The surface of Cardiobacterium heat shock protein 15 covered by this antibody Fv consists of several strands and an adjoining helix. The strands present a mix of hydrophobic and polar side chains, while the helix displays alanines among charged residues.

Target sequence: MNDAVGVRLDQWLWAARFYKSRALAKAAIENGQVLVGGQRAKAARTIKSGDLLHIDKHGEQVYDVTVIRCENKRVSAPIAQTFYAETADSIARRAELHAQQQAARDMVHYPNRRPDKRDRRQIRAFRHGE

Starting antibody sequence: VH: QVQLQESGPGLVKPSETLSLTCTVSGFTNKYIRWHWVRQAPGKGLEWLGVISLGGVTHYNTPFTSRLTISVDTSKNQFSLKLSSVTAADTAVYYCARLFFPDRPHWGQGTLVTVSS VL: EIVLTQSPDFQSVTPKEKVTITCRASQSVGIRLHWYQQKPDQSPKLLIKHAIILESGIPSRFSGSGSGTDFTLTINSLEAEDAATYYCQQDRSPTVTFGQGTKLEIK

Predicted structure:
């Protein structure tokens, strides 16, 4: 049951493992890196199930998630992942960015060499997953 | 608030290409994907495909050979082209944004009839 | 391809009764299953997101349950305005599918 009604945004972000500490979560919120329903929020903002969070970590790590469980205790990664549902658009965007980064790295990283079998297999598998 | 408006010819001859444009007004951002969905008269919703602002597309399997979705970011427009149409392609066509930043937004839909 | 199969295809229901509509996915979609309502000549309207979360502004008589492959939309105490066609929709990235629809009519 929702014993944690009134869970603070900064505490939830830490509990769900988006940030390594509550202090880092608070700093990210204050820097405008976290939006609730598209709007800036205070670290003390009470979140609810169904809230849509935009979490911008280090540019390429941009997450849009729906809050499922309002928990205030940090848990293992598999359990933390049950606290939210990343939107399909967010998953797709991160996959697009990852593919762009991998292609750019392959151009720079391999100017004078062939990719090994593992590299080629990974590239082929990624394309089939598209 | 985001608004979506489909436009294009309402009548297309068999074997020709159906071409529609979705114009987006209001708030947009680079993380949103734009979907095309259709509904034949009296039938259910059928997802056609999606495009990101980076131009990456995913198409419903039956349409991969006939469907092209594209984006013109300078005009806030997304386009659908469906080639080699038949009467089975007669439907109301919707453009839609699903799940960001708040809730789904659907256009009002435009009926396209495929007839000689 | 993930196929969503709804049951029943059609149901005629008396007001105030409980209505249950099911959706089965051909493979697991986790909680990435959403329910829409569509009335004639209107665009679809989201009712339930992520299997169980009621969308803002939707009456509390609507509820959703399930995960994985088996999902249920429940209308507790049907109102006349609930006559519509209902669709489940999955969005396990990168593609989207809709169920075939369930038409609900008032007796």
């Amino acid at each position: 049951m929702n014993d944690a009604v009134g869970v603070r945004l900064d505490q939830w972000l830490w509990a769900a493992r988006f940030y390594k500490s509550r202090a880092l979560a608070k700093a990210a919120i204050e820097n405008g890196q976290v939006l609730v329903g598209g709007q800036r929020a205070k670290a003390a903002r009470t979140i609810k199930s169904g809230d849509l969070l935009h979490i911008d970590k280090h540019g390429e790590q941009v997450y849009d998630v729906t809050v499922i469980r309002c928990e205030n205790k940090r848990v293992s990664a598999p359990i933390a992942q049950t606290f939210y549902a990343e939107t399909a658009d967010s998953i797709a965007r991160r996959a697009e960015l990852h593919a762009q980064q991998q292609a750019a790295r392959d151009m720079v990283h391999y100017p004078n060499r062939r990719p090994d079998k593992r590299d080629r297999r990974q590239i082929r598998a990624f394309r089939h997953g598209e | 608030q985001v608004q979506l408006q489909e436009s294009g010819p309402g009548l297309v001859k068999p074997s020709e290409t159906l071409s529609l444009t979705c114009t987006v007004s209001g708030f947009t951002n680079k993380y949103i994907r734009w979907h095309w969905v259709r509904q034949a008269p009296g039938k259910g919703l059928e997802w056609l495909g999606v495009i990101s602002l980076g131009g990456v597309t995913h198409y419903n399997t039956p349409f991969t050979s006939r469907l092209t979705i594209s984006v013109d970011t300078s005009k806030n427009q997304f386009s659908l082209k469906l080639s080699s149409v038949t009467a089975a392609d007669t439907a109301v066509y919707y453009c839609a944004r699903l799940f960001f930043p708040d809730r789904p937004h659907w256009g009002q839909g435009t009926l396209v009839t495929v007839s000689s | 391809e993930i196929v969503l199969t709804q049951s029943p295809d059609f149901q005629s229901v008396t007001p105030k009764e409980k209505v249950t509509i099911t959706c089965r996915a051909s493979q697991s979609v986790g909680i990435r299953l959403h329910w829409y309502q569509q009335k004639p000549d209107q665009s679809p309207k989201l009712l339930i997101k992520h299997a169980i979360i009621l969308e803002s502004g939707i009456p509390s008589r609507f509820s959703g349950s399930g995960s994985g492959t088996d999902f249920t939309l429940t209308i507790n105490s049907l109102e006349a305005e609930d006559a519509a066609t209902y669709y489940c929709q999955q969005d396990r990235s990168p593609t989207v599918t809709f169920g075939q629809g369930t038409k609900l009519e008032i007796k």

All structures and mutation effects here are computed predictions, not measurements. Residues are numbered sequentially along each chain, not by an antibody scheme. Each variant is compared with the parent sequence, the best design up to that point.

The first mutation is heavy-chain arginine 33 to glycine. This CDR-H1 arginine rests against Asp89 and Ala92 on the target helix, forming a salt bridge and a backbone hydrogen bond with Asp89. Incorporating glycine is predicted to reduce affinity sharply, so the parent sequence stays. The variant has no reliable modelled pose, plausibly because glycine supplies neither the charge nor the packing surface.

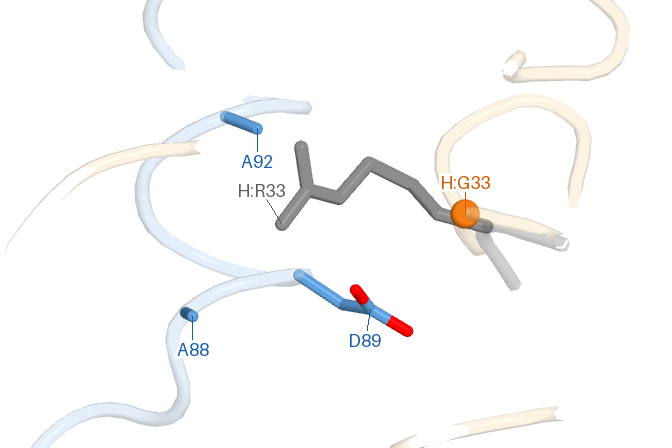
Heavy-chain arginine 33 to glycine, with the old residue in gray, the new in orange, and target Ala88, Asp89 and Ala92 in blue. The close-ups each come from a single predicted structure, whose polar contacts are dashed; a bond that most other predictions lack is treated as absent in the text.

Next, light-chain isoleucine 53 to serine is paired with light-chain proline 94 to asparagine. Ile53 lies against target Gly50 and Ile68, while Pro94 makes no steady contact. The predicted annotation is strongly affinity-reducing, and both are dropped. No dependable pose emerges. Serine may leave the hydrophobic patch uncovered, although replacing proline could also loosen CDR-L3.

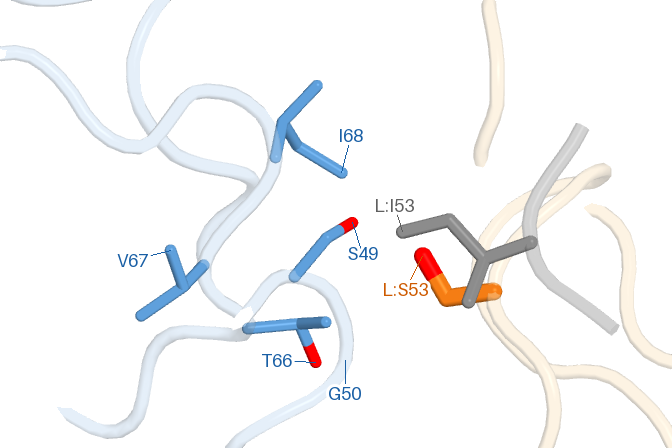
Light-chain isoleucine 53 to serine, near target Ser49, Gly50 and Ile68.

Heavy-chain arginine 33 to glycine now appears with heavy-chain histidine 58 to leucine. Arg33 pairs with target Asp89, whereas His58 has no regular partner. This variant is predicted to bind far less strongly and is discarded. Its placement is uncertain, and Leu58 evidently does not make up for the missing arginine.

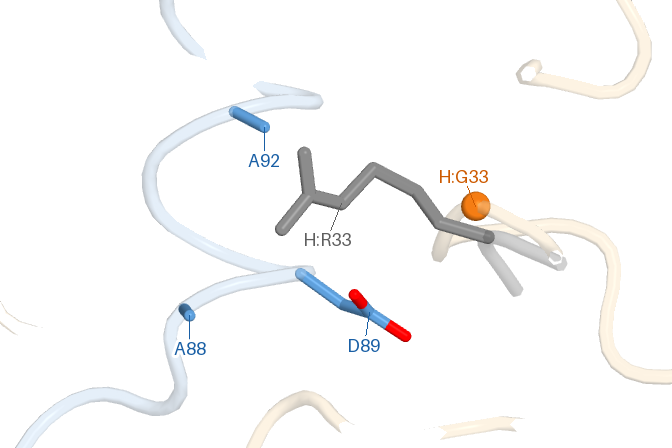
Heavy-chain arginine 33 to glycine, overlaid on the parent pose beside target Asp89 and Ala92.

In CDR-H3, heavy-chain phenylalanine 99 to glutamine replaces a ring that only grazes target Thr87. Incorporating glutamine is expected to reduce affinity greatly, leaving the parent sequence in place. The complex cannot be modelled with confidence, and so faint an original contact does not explain the loss.

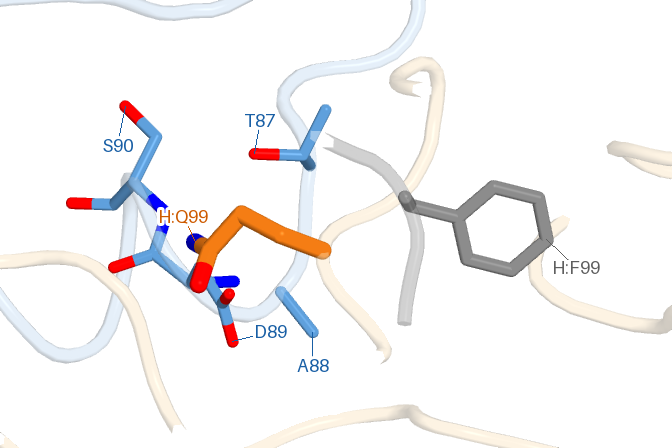
Heavy-chain phenylalanine 99 to glutamine, overlaid on the parent pose near target Thr87 and Asp89.

Another variant combines heavy-chain valine 56 to asparagine with light-chain lysine 49 to arginine. Val56 leans on target Glu96, and Lys49, a framework residue, touches target Gly50 and hydrogen-bonds to its backbone. The computed annotation is strongly affinity-reducing, so neither is kept. Without a trustworthy pose, lost nonpolar packing and a poor fit of the larger arginine are both possible causes.

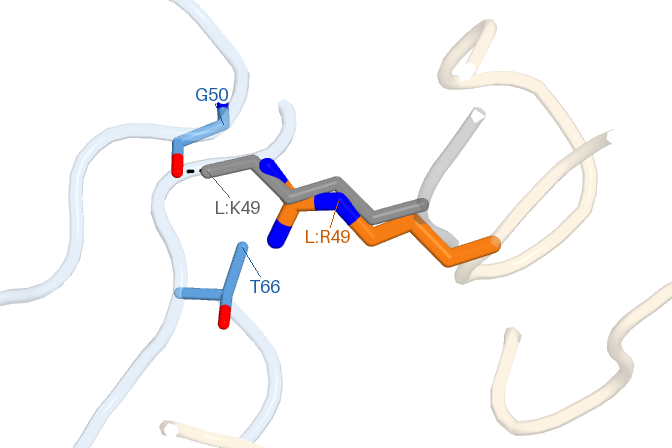
Light-chain lysine 49 to arginine, beside target Gly50 and Thr66.

Two acidic residues change together through heavy-chain aspartate 102 to threonine and light-chain aspartate 91 to lysine. Asp102 brushes target Leu52, and Asp91 sits against target Ala88. The variant is expected to bind much less strongly and is set aside. It finds no convincing pose. A long, oppositely charged lysine may not fit by Ala88, but the pairing leaves the cause open.

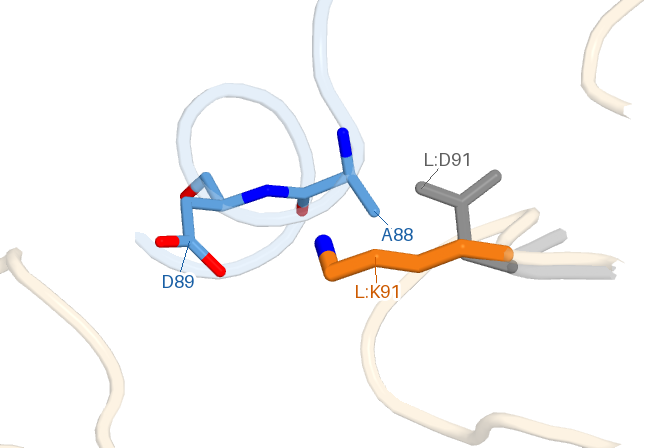
Light-chain aspartate 91 to lysine, overlaid on the parent pose near target Ala88 and Asp89.

Light-chain arginine 32 to valine comes with light-chain proline 94 to threonine. Arg32 hydrogen-bonds to the backbone of target Glu86, while Pro94 has no lasting contact. Incorporating both is predicted to reduce affinity severely, and the parent sequence holds. The pose is unresolved. Valine's side chain cannot donate that hydrogen bond, though the proline change may also contribute.

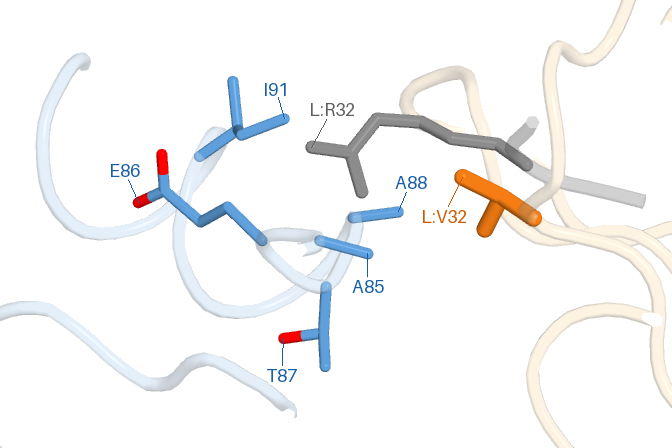
Light-chain arginine 32 to valine, near target Ala85, Glu86 and Thr87.

Heavy-chain arginine 103 to glutamate is then combined with light-chain isoleucine 53 to threonine. Arg103 has no consistent target contact, while Ile53 covers target Gly50 and Ile68. The predicted annotation is strongly affinity-reducing, and the pair is dropped. Again no reliable pose results. Both variants with a polar residue at light-chain 53 fare badly, which suggests a hydrophobic preference, although neither isolates it.

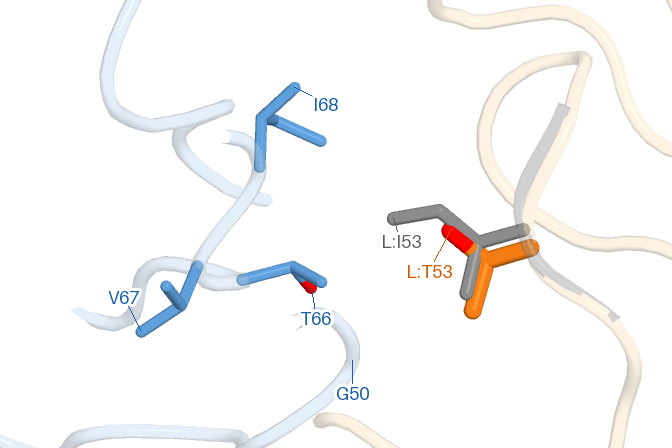
Light-chain isoleucine 53 to threonine, overlaid on the parent pose near target Gly50 and Ile68.

Heavy-chain phenylalanine 99 to glycine removes the side chain that grazes target Thr87. This variant is predicted to bind more strongly, and it becomes the parent sequence. Gly99 only brushes target Asp89, so new contacts do not explain the gain. Since glutamine is also smaller than phenylalanine, the benefit may lie in glycine's unusual backbone freedom more than in size alone.

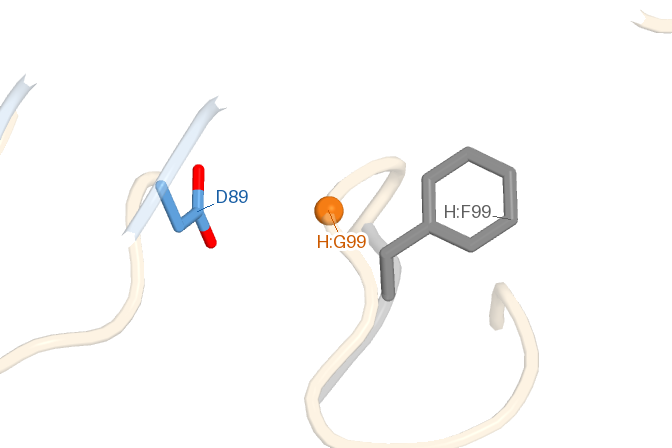
Heavy-chain phenylalanine 99 to glycine, beside target Asp89.

Next door, heavy-chain phenylalanine 100 to glycine removes a ring that now rests on target Thr87. Incorporating it is predicted to boost affinity, and both glycines are carried forward. Gly100 lightly touches target Thr87 and Asp89, but the main changes occur elsewhere in the heavy chain. Gly99 forms a backbone-to-backbone hydrogen bond with target Ala88, Arg97 gains a salt bridge to target Asp89, and Tyr31 meets target Leu97. Light-chain Lys49 and His50 lose their hydrogen bonds to target Gly50 and Thr66, respectively, and His50 leaves target Ile68. A slimmer CDR-H3 seems to settle against the helix, outweighing these losses on the strands.

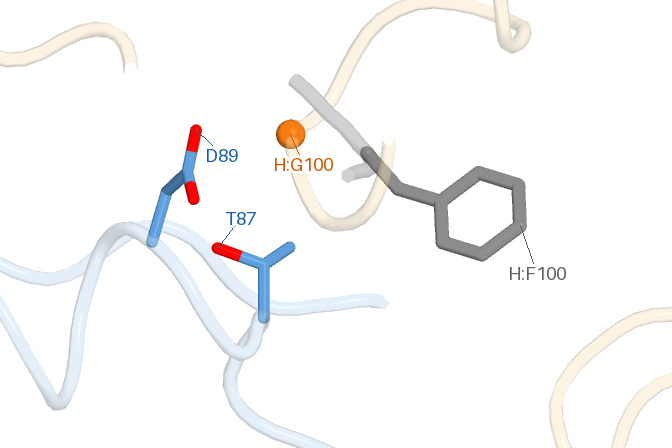
Heavy-chain phenylalanine 100 to glycine, near target Thr87 and Asp89.

Light-chain isoleucine 31 to asparagine alters a CDR-L1 residue lying on target Ile68 and Ala85. The computed annotation is roughly affinity-neutral, so the parent sequence keeps isoleucine. Asn31 makes only glancing contact with target Ile68, Tyr84 and Ala85, suggesting that close hydrophobic packing here contributes little.

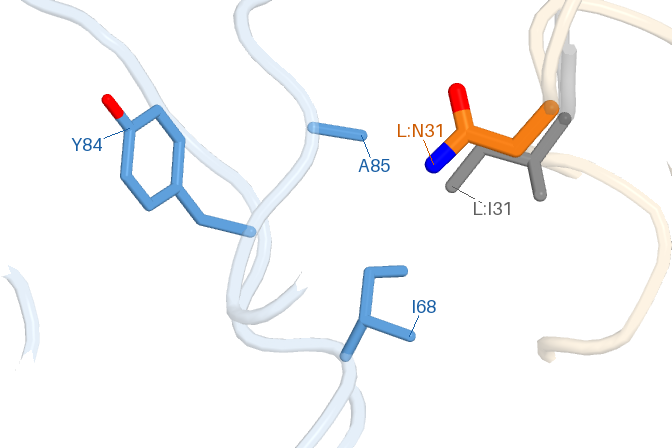
Light-chain isoleucine 31 to asparagine, near target Ile68, Tyr84 and Ala85.

Light-chain aspartate 91 to tryptophan changes the residue resting on target Ala88. The variant is expected to bind far less strongly and is discarded. No credible pose is obtained. Tryptophan and the earlier lysine both add bulk and remove a negative charge, so either feature could be responsible.

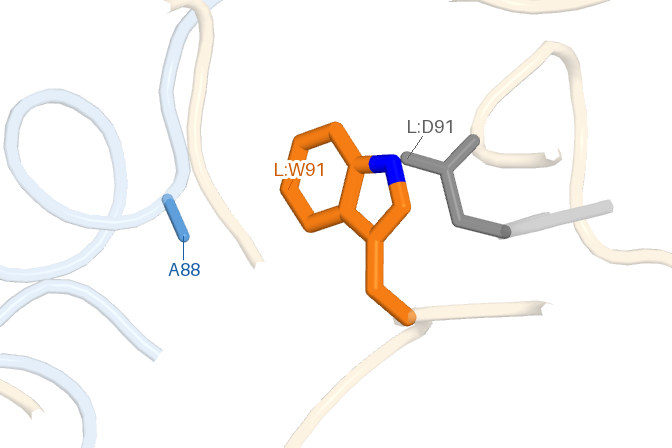
Light-chain aspartate 91 to tryptophan, beside target Ala88.

Heavy-chain glycine 100 to tyrosine puts a ring where glycine skims target Thr87 and Asp89. Incorporating tyrosine is expected to reduce affinity, so glycine stays. Tyr100 grazes target Leu52 and Asp89, heavy-chain Pro101 meets Leu52, and light-chain His50 regains target Ile68. However, the contacts recently gained by heavy-chain Tyr31, Arg97 and Gly99 disappear. Like phenylalanine, tyrosine appears to hold the loop away from the helix.

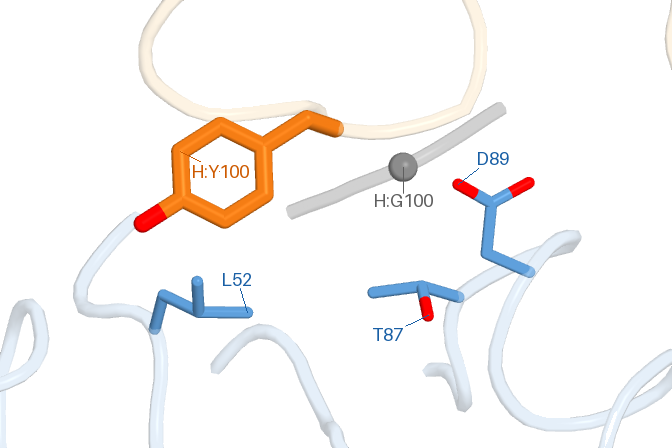
Heavy-chain glycine 100 to tyrosine, near target Leu52, Thr87 and Asp89.

Heavy-chain glycine 99 to methionine changes a residue whose backbone hydrogen-bonds with those of target Ala88 and Asp89. The predicted annotation is affinity-reducing, and the parent sequence is retained. The pose shifts, with Met99 lying on target Leu52. Light-chain Lys49 and His50 recover their hydrogen bonds, but heavy-chain Arg97 loses its salt bridge and heavy-chain Tyr31 leaves target Leu97. Strand contacts seem a poor exchange for the backbone bonds to the helix.

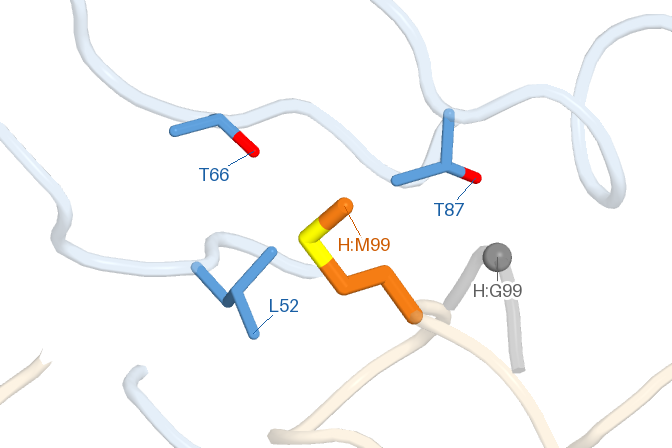
Heavy-chain glycine 99 to methionine, with the parent overlaid on the new pose near target Leu52, Thr66 and Thr87.

Heavy-chain glycine 99 to lysine places a charged side chain at the same backbone-bonded site. This variant is predicted to bind much less strongly and is not kept. Lys99 merely skims target Thr66, Thr87 and Asp89. The heavy-chain Arg97 salt bridge is lost, heavy-chain Pro101 leaves target Asp64, and light-chain Asp91 leaves target Ala88. A positive charge near Asp89 apparently cannot compensate for disturbing the loop's fit.

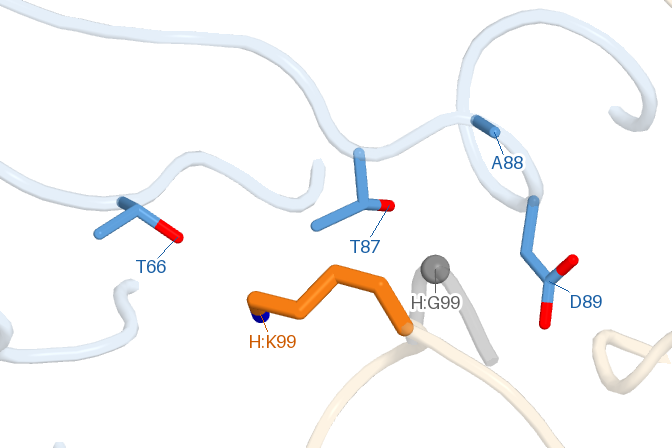
Heavy-chain glycine 99 to lysine, near target Thr66, Thr87, Ala88 and Asp89.

Heavy-chain tryptophan 34 to isoleucine is paired with heavy-chain arginine 97 to lysine. Trp34 has no steady target contact, while Arg97 forms a salt bridge with target Asp89. Incorporating both is predicted to boost affinity, and they join the parent sequence. Neither new residue consistently touches the target. Instead, heavy-chain Tyr31 leaves target Leu97 to lie against Asp89 and Ala92 and hydrogen-bond to Glu96 on the helix. The gain may come indirectly from repositioning CDR-H1, and it cannot be assigned to either mutation alone.

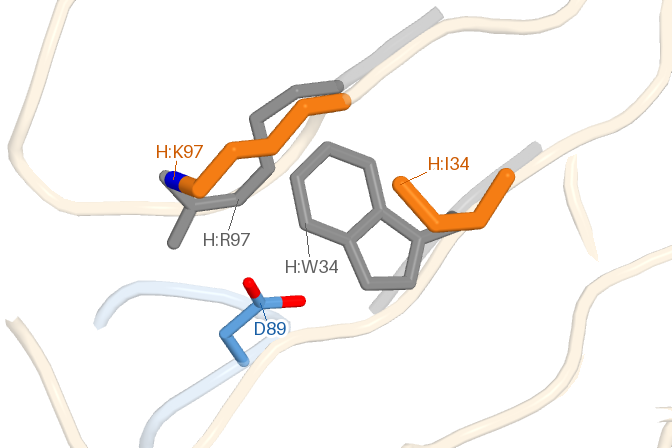
Heavy-chain arginine 97 to lysine and tryptophan 34 to isoleucine, with target Asp89.

Heavy-chain arginine 33 to asparagine is combined with heavy-chain glycine 99 to serine. Arg33 bridges to target Asp89 and touches Ala92, while Gly99 bonds to the target backbone at Ala88 and Asp89. The computed annotation is affinity-reducing, so the parent sequence stands. In a shifted pose, both new residues hydrogen-bond to Asp89, and Ser99 rests on target Thr87. Heavy-chain Tyr31 trades its new helix contacts for target His54 and Val62, and light-chain Lys49 bonds to target Gly50 again. These interactions seem unable to replace the salt bridge and backbone pairing.

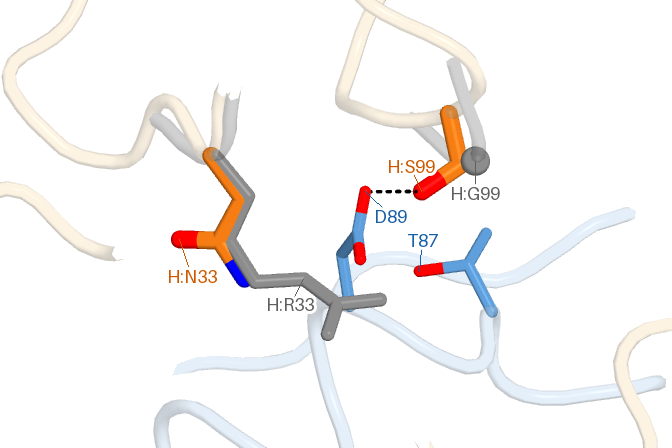
Heavy-chain glycine 99 to serine and arginine 33 to asparagine, with the parent overlaid on the new pose near target Thr87 and Asp89.

The best design carries four heavy-chain mutations: tryptophan 34 to isoleucine, arginine 97 to lysine, phenylalanine 99 to glycine and phenylalanine 100 to glycine. It is predicted to bind far more strongly than the starting antibody, with a confidently modelled interface.

Final antibody sequence: VH: QVQLQESGPGLVKPSETLSLTCTVSGFTNKYIRIHWVRQAPGKGLEWLGVISLGGVTHYNTPFTSRLTISVDTSKNQFSLKLSSVTAADTAVYYCAKLGGPDRPHWGQGTLVTVSS VL: EIVLTQSPDFQSVTPKEKVTITCRASQSVGIRLHWYQQKPDQSPKLLIKHAIILESGIPSRFSGSGSGTDFTLTINSLEAEDAATYYCQQDRSPTVTFGQGTKLEIK

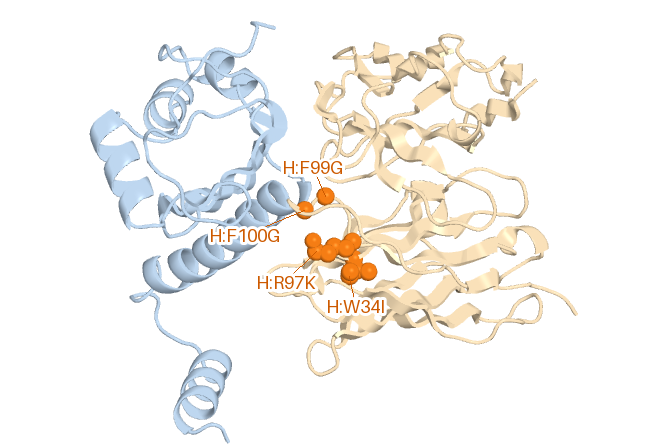
The final complex, with the target in pale blue, the antibody in pale orange and the mutated side chains as orange spheres.

Against this target, the predictions favor a close fit to the helix from Ala88 to Glu96. In the heavy chain, that means arginine at 33 to pair with target Asp89, and glycines at 99 and 100 so that the CDR-H3 backbone can hydrogen-bond to the start of the helix. Heavy-chain Tyr31 lies along that helix and joins Ser52 and Val56 of the same chain at target Glu96, while heavy-chain Ile34 and Lys97 are favored as a pair.

In the light chain, the predictions favor the small, acidic Asp91 beside target Ala88. Paired mutations also suggest keeping light-chain Arg32 as a hydrogen-bond donor to the target Glu86 backbone, and the hydrophobic light-chain Ile53 over target Gly50 and Ile68. Light-chain position 31 accepts either isoleucine or asparagine. The changes to avoid are removing the heavy-chain Arg33 charge, adding side chains at heavy-chain 99 or rings at 100, enlarging light-chain 91, and gaining strand contacts at the expense of the helix.